Mutating a minibinder against a bacterial TetR/AcrR family transcriptional regulator

The target is a bacterial TetR/AcrR family transcriptional regulator.

Target sequence: MSPKQQRGEATVELLLSTALRVYAESGQEGFTVTAVTTASKVSLGSLYHHFGSFDGLAAALYIRCLERLFDEMTAALERSRTARTGVRALVLAYLRFTQEHRDAALFLHASAYSGYLAARAEQIRAAKAARMAVIGAWMRPRMERGEIAPVPGPMVEVLVMGPVAEAARRWLSDTYDLDLAEAARVLPESIWRSLRPEPPGPSGTGGATDGGD

Starting binder sequence: MITRESIVKGFLKHIRNAIKEIKKILDDSDGEDDEEDREAKIRAVLKKLRNTAEFYIVVLEDEEEIEEEDEEEER

Folding the sequences together gives this model.
Amino acid sequence: MSPKQQRGEATVELLLSTALRVYAESGQEGFTVTAVTTASKVSLGSLYHHFGSFDGLAAALYIRCLERLFDEMTAALERSRTARTGVRALVLAYLRFTQEHRDAALFLHASAYSGYLAARAEQIRAAKAARMAVIGAWMRPRMERGEIAPVPGPMVEVLVMGPVAEAARRWLSDTYDLDLAEAARVLPESIWRSLRPEPPGPSGTGGATDGGD
Amino acid sequence: MITRESIVKGFLKHIRNAIKEIKKILDDSDGEDDEEDREAKIRAVLKKLRNTAEFYIVVLEDEEEIEEEDEEEER
């Protein structure tokens, strides 16, 4: 890697971390190109060189936060040994991310209808699809083996991520009386139940002999 | 386990932040807030820390159950 590439990468990281801090401290109204250039001490010209526009910086920040979240979720899937423990660990990783990285989680959830992300909607959609594809690749062989109920591809994100993302969004907004501890008690098993394969027909064992409680 | 240690380290960050917040409230002795206001701010920090602690207790218990189920699958 050339020295020029190293300086450029360092500037990108500084701008992204500064932008997130500005958003976390000042909210949507204070999230401006001037606030970021002032706090980072990086010139406007340099910011535009790396990101093309403030919209480009915001999209790159969104994708970086998305990467952080999905890296934790996929690591949780990789550590698990069963479909049930994988789904539960994934949901817990989302909730842990929300608790431990509130600023990144807030940016991911609260900025959805902002003008600066709308300008880069296709880039953001593609980045999200790519990360969801990794989770889908974990799920697909388990669906084929009957360990997870068949879920149409477009519904994977809705069924797996939807409930936990909504719980996180409500907790982050402070306008709902939602307890993240209660979400952690309820959602991992509830989301697993939505994906759990249907028991064999009447010739199988009846009853309530699921593995434990 | 490495995962449970990571969870505990996550909680330690929240303890540090709570200490910083309480110190800031106590150090703001310029008289802008009366004593009742400062006590209310400290109480809010303590409640937030309590709720955070409850979350980490639940996550640690869930992770233990996950590890136990995974170990049983290996048998």

All structures and binding outcomes here are computed predictions, with no affinity measurements behind them.

Step 1. What happens when the starting binder receives S6W/H14D/D70Q?

Result: The variant ranks far lower, and the starting design stays as the parent sequence. Originally, Ser6 and His14 in binder helix 1 hydrogen-bond to the target's Arg96 and Gln99 backbone, while Asp70 in helix 2 bonds to its Thr85 and Arg81 backbone. The mutant cannot be placed reliably on the target, and no single mutation can be blamed.

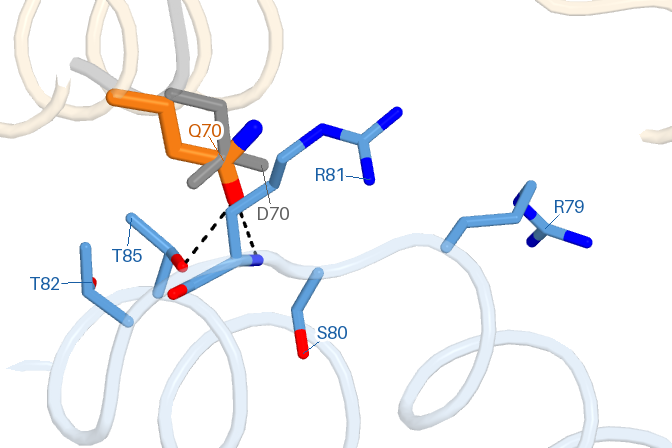
D70Q near target Ser80, Arg81 and Thr85, with the old side chain gray, the new one orange and target residues blue. Here and below, any dashes link polar atoms that lie close in one sampled model; the description keeps to bonds found in a majority of the models.

Step 2. How does F55L, in binder helix 2, affect the design?

Result: It is expected to reduce affinity sharply and is dropped. Phe55 nestles among the target's Leu95, Arg96, Gln99, Leu180, Ala181 and Ala184. With leucine, no dependable binding arrangement emerges, suggesting that a smaller hydrophobic side chain cannot replace the broad aromatic ring.

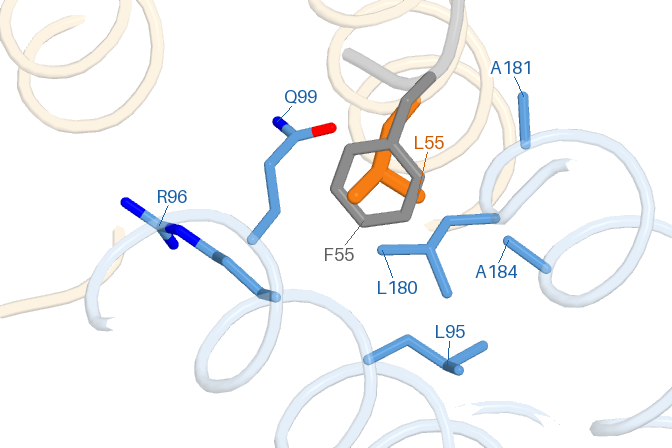
F55L among target Leu95, Arg96, Gln99, Leu180, Ala181 and Ala184.

Step 3. What follows from I7V in binder helix 1?

Result: This design ranks lower, so Ile7 stays. Both isoleucine and valine lie against target Arg96, but binder His14 stops resting on target Gln99. Isoleucine's extra carbon may help seat the helix against the long arginine side chain.

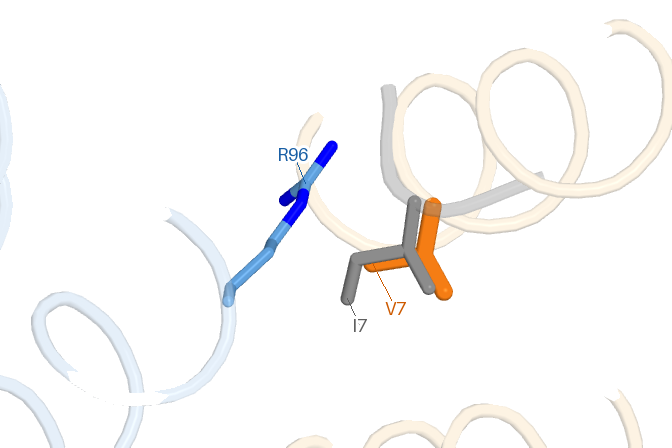
I7V beside target Arg96.

Step 4. How does the binder respond to E54K, a charge reversal in helix 2?

Result: The mutation is expected to enhance affinity and enters the parent sequence. Glu54 leans on target Ala181 and forms a salt bridge with target Arg185, whereas Lys54 only grazes Ala181. Elsewhere, binder Glu73 gains contact with target Arg81. These contacts do not readily explain the improvement, since a salt bridge is given up.

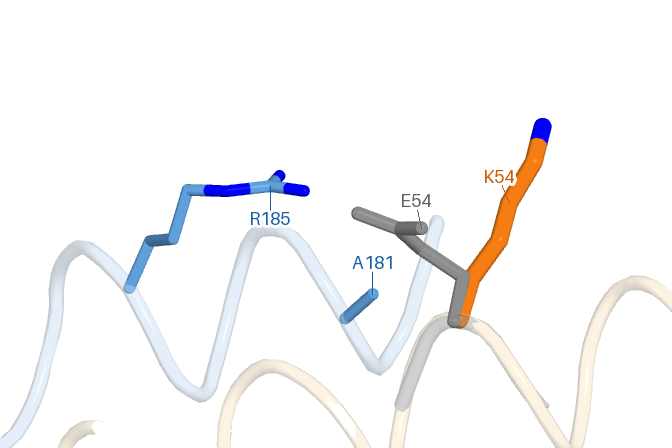
E54K near target Ala181 and Arg185.

Step 5. With Lys54 in place, what does F55V/Y56Q/V58I do?

Result: The ranking falls steeply, and all three mutations are discarded. In the parent sequence, Phe55 fills its largely hydrophobic site, Tyr56 lies along target Gln99 and hydrogen-bonds to target Glu100, and Val58 meets target Ala184 and Arg185. The variant has no trustworthy modelled position. Losing Phe55 could be enough, given step 2, but the other mutations may contribute.

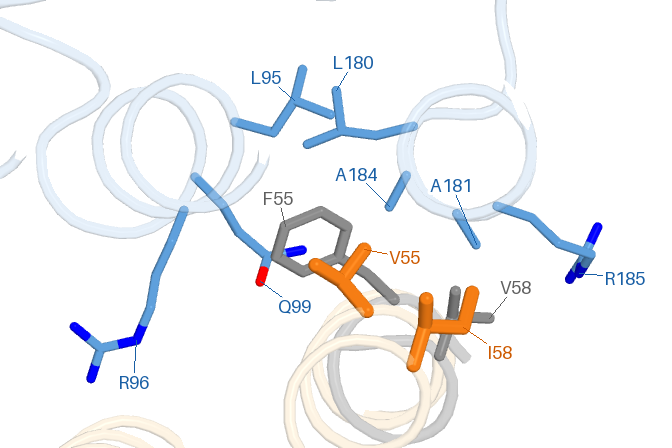
F55V and V58I with target Leu95, Arg96, Gln99, Leu180, Ala181, Ala184 and Arg185.

Step 6. Where does V59L/D70E/E73F, all in helix 2, leave the binder?

Result: It ranks lower than the parent sequence, which is retained. Leu59 adds target Leu92 to valine's contact with Arg96. Glu70 keeps aspartate's hydrogen bonds but leaves target Ser80, and Phe73 keeps target Thr82 but leaves Arg81. Binder Thr52, Val58 and Glu65 gain interactions, while Thr3, Ile7 and His14 lose theirs with target Arg79, Arg96 and Gln99, respectively. The larger side chains may together shift the binder at the expense of helix 1.

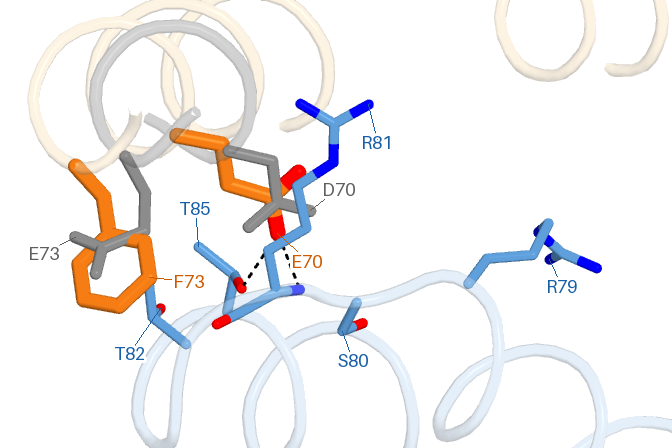
D70E and E73F near target Ser80, Arg81, Thr82 and Thr85.

Step 7. What is the effect of F55L/E69D/D70E?

Result: A large reduction in affinity is expected, and the parent sequence is unchanged. Besides replacing the binder's Phe55 ring, this shortens Glu69, which pairs with target Arg84, and lengthens Asp70, which bonds to target Arg81 and Thr85. The complex is too uncertain to read new contacts from. F55L is a plausible cause, though it is not isolated here.

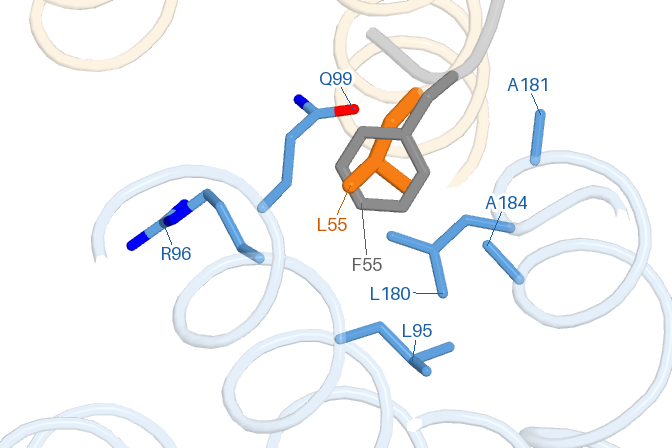
F55L at the site formed by target Leu95, Arg96, Gln99, Leu180, Ala181 and Ala184.

Step 8. What comes of E74D, near the end of binder helix 2?

Result: The ranking is essentially unchanged, and Glu74 is kept. Either acid rests against target Arg81 and forms a salt bridge with it. Arginine's flexibility may let it reach a carboxylate at either length.

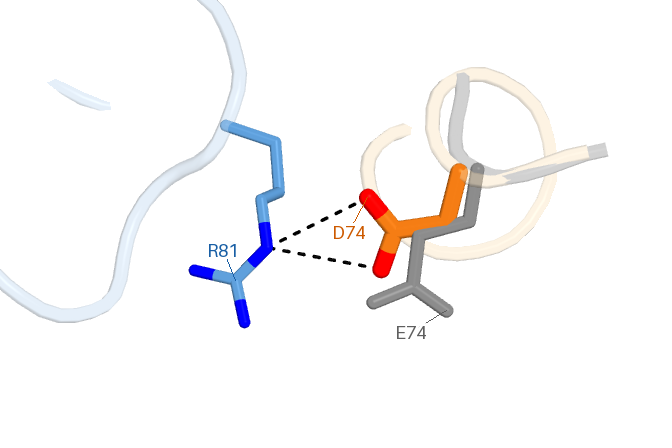
E74D beside target Arg81.

Step 9. How does E65Q, which removes a charge from helix 2, fare?

Result: Expected affinity stays about level, and the mutation is not adopted. Glu65's salt bridge with target Arg88 becomes a hydrogen bond from Gln65, and binder Glu73 slips off target Arg81. A neutral polar partner seems sufficient here, perhaps because binder Asp62 also pairs with Arg88.

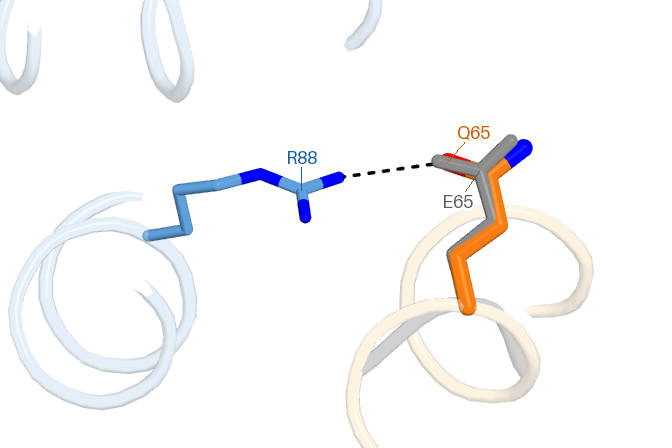
E65Q beside target Arg88.

Step 10. What does R43L, earlier in helix 2, do to the design?

Result: The variant ranks lower and is set aside. Neither Arg43 nor Leu43 makes lasting contact with the target, and binder Glu65 even gains a salt bridge with target Arg84. The contacts leave the decline unexplained, though arginine might support the binder's own fold.

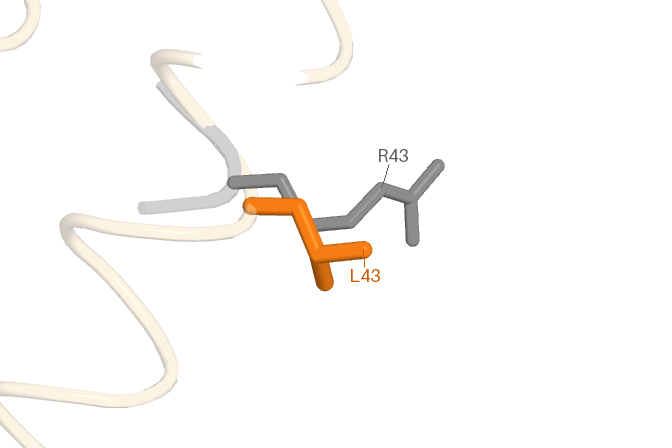
R43L, with no target residue near enough to draw.

Step 11. What happens with E69D by itself?

Result: It is expected to reduce affinity greatly, so Glu69 remains. Aspartate preserves both the salt bridge with target Arg84 and the contact with target Thr85. Binder Glu73 loses target Arg81, but that also occurs in step 9 without a penalty. The contacts therefore explain little. Aspartate's shorter reach or weaker preference for helices may be responsible.

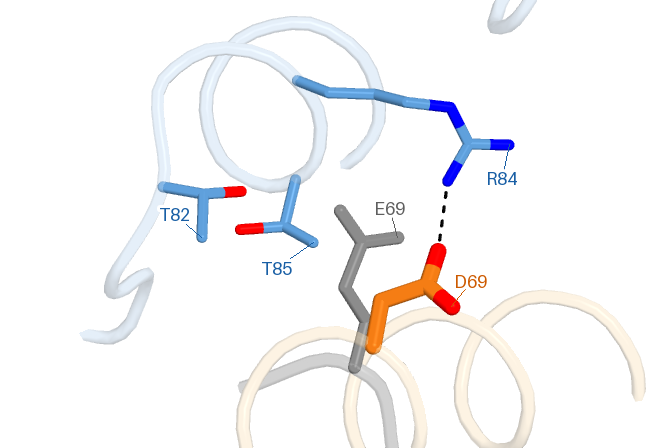
E69D near target Thr82, Arg84 and Thr85.

Step 12. How does F55L alone fare in the parent sequence carrying Lys54?

Result: It again ranks far lower and is rejected. Leu55 retains target Gln99 and Leu180 but loses phenylalanine's contacts with Leu95, Arg96, Ala181 and Ala184. Binder Thr3 lets go of target Arg79, and Ser6 and Ile7 let go of target Arg96, while binder His14 and Thr52 bond to target Glu100 and Gln99, respectively. The ring appears to set the position of the whole binder.

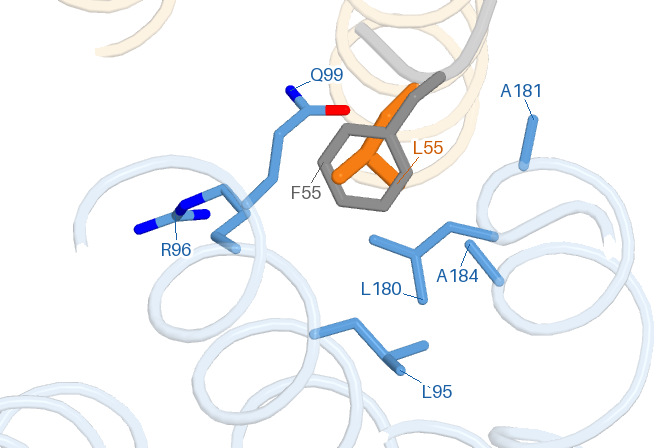
F55L surrounded by target Leu95, Arg96, Gln99, Leu180, Ala181 and Ala184.

Step 13. What does I2L/H14Q/D62E bring about?

Result: The combination ranks higher and becomes the parent sequence. Binder position 2 has no persistent target contact with either residue. His14 rests on target Gln99, whereas Gln14 only brushes target Gln99 and Glu100. Glu62, like aspartate, forms a salt bridge with target Arg88 and lies against Leu92. Binder Ser6 adds a backbone hydrogen bond to target Arg96. That bond may help, as may glutamate's greater preference for helices, but no one mutation can be credited.

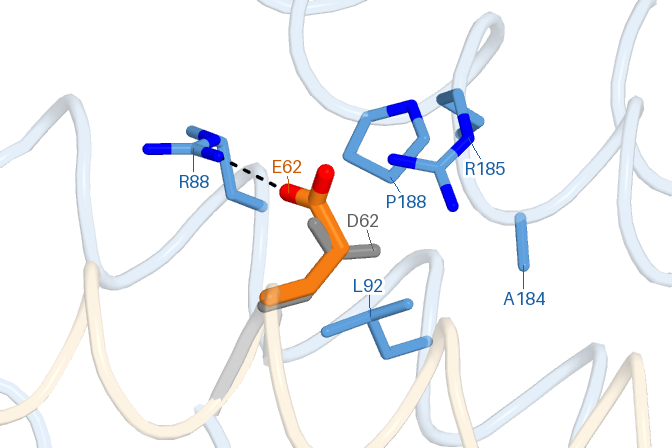
D62E near target Arg88 and Leu92.

Step 14. What is the outcome of M1S, in the loop that begins the binder?

Result: It is expected to enhance affinity and joins the parent sequence. Neither methionine nor serine engages the target consistently, so contacts offer no explanation. A small polar residue may simply suit the chain's end better.

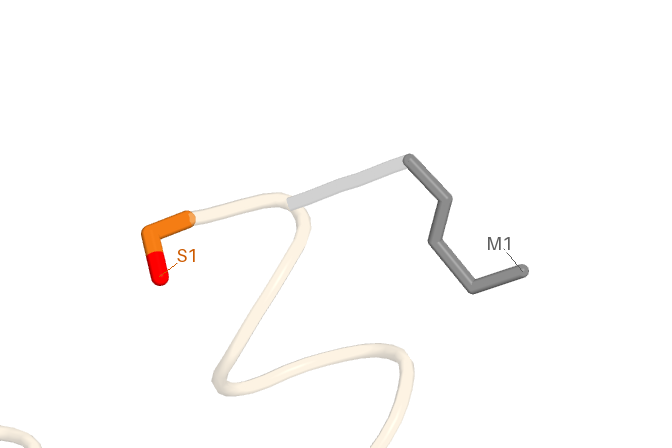
M1S, with the old binder laid onto the new pose and no target residue near enough to draw.

Step 15. How does V58W/E69N/E73W in helix 2 compare with the parent sequence?

Result: It ranks much lower and is not kept. Trp58 retains valine's contacts with target Ala184 and Arg185 and adds a hydrogen bond to the Ala184 backbone, but binder Glu61 loses its salt bridge with Arg185. Asn69 gives up glutamate's salt bridge with target Arg84 and only skims that region. Trp73, like glutamate, meets target Arg81 and Thr82. Replacing Glu69 is a likely contributor, given step 11, although the tryptophans are not tested separately.

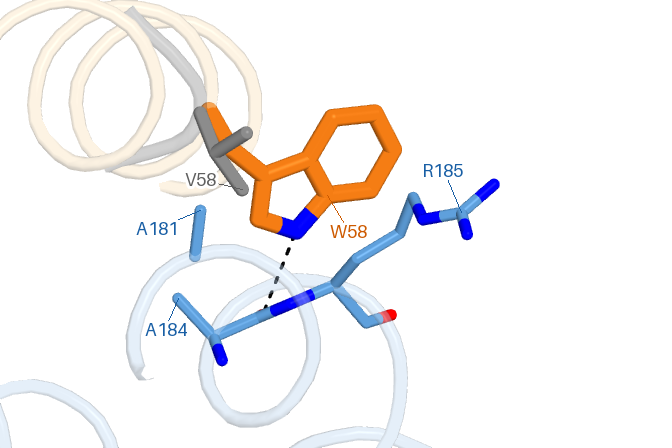
V58W near target Ala181, Ala184 and Arg185.

The best design overall comes from step 14 and carries M1S/I2L/H14Q/E54K/D62E. It ranks far higher than the start, and its interface is predicted with confidence. In this model, binder Lys54 forms a salt bridge with target Asp179, a possible reason for the benefit of E54K, although that pairing is not seen at step 4.

Final binder sequence: SLTRESIVKGFLKQIRNAIKEIKKILDDSDGEDDEEDREAKIRAVLKKLRNTAKFYIVVLEEEEEIEEEDEEEER

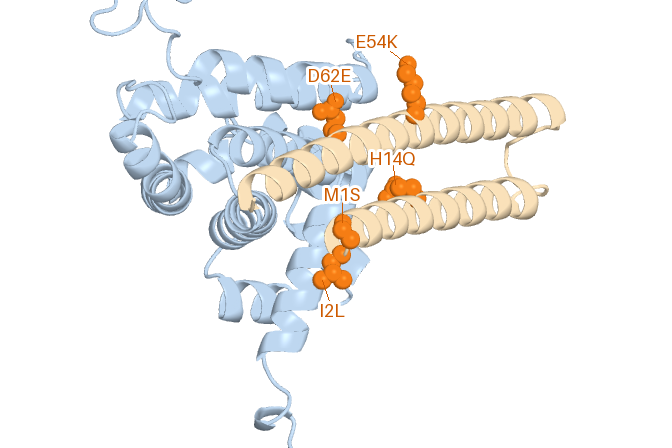
The whole final complex, with the target pale blue, the binder pale orange and side chains that differ from the start as orange spheres.

For this target, the predictions favor an aromatic anchor on binder helix 2: Phe55, seated among target Leu95, Arg96, Gln99, Leu180, Ala181 and Ala184. Binder Tyr56, Val58, Val59 and Ile66 extend the contact surface, although none is tested alone. On helix 1, the best model has small polar Thr3 and Ser6 bonding to target Arg79 and Arg96, with hydrophobic Ile7 against Arg96.

The target's many arginines are met largely by binder acids: Glu61 at Arg185, Glu62 and Glu65 at Arg88, Glu69 at Arg84, and Asp70, Glu73 and Glu74 around Arg81. Position 69 favors glutamate over aspartate, whereas position 74 accepts either and position 65 tolerates glutamine. Position 54 is the exception, preferring lysine to glutamate. Away from the interface, serine is favored over methionine at position 1.

The predictions argue against shrinking binder Phe55, Glu69 or Ile7, and against leucine in place of Arg43. Every combination that introduces a new aromatic side chain also ranks lower, though those residues are never tested singly.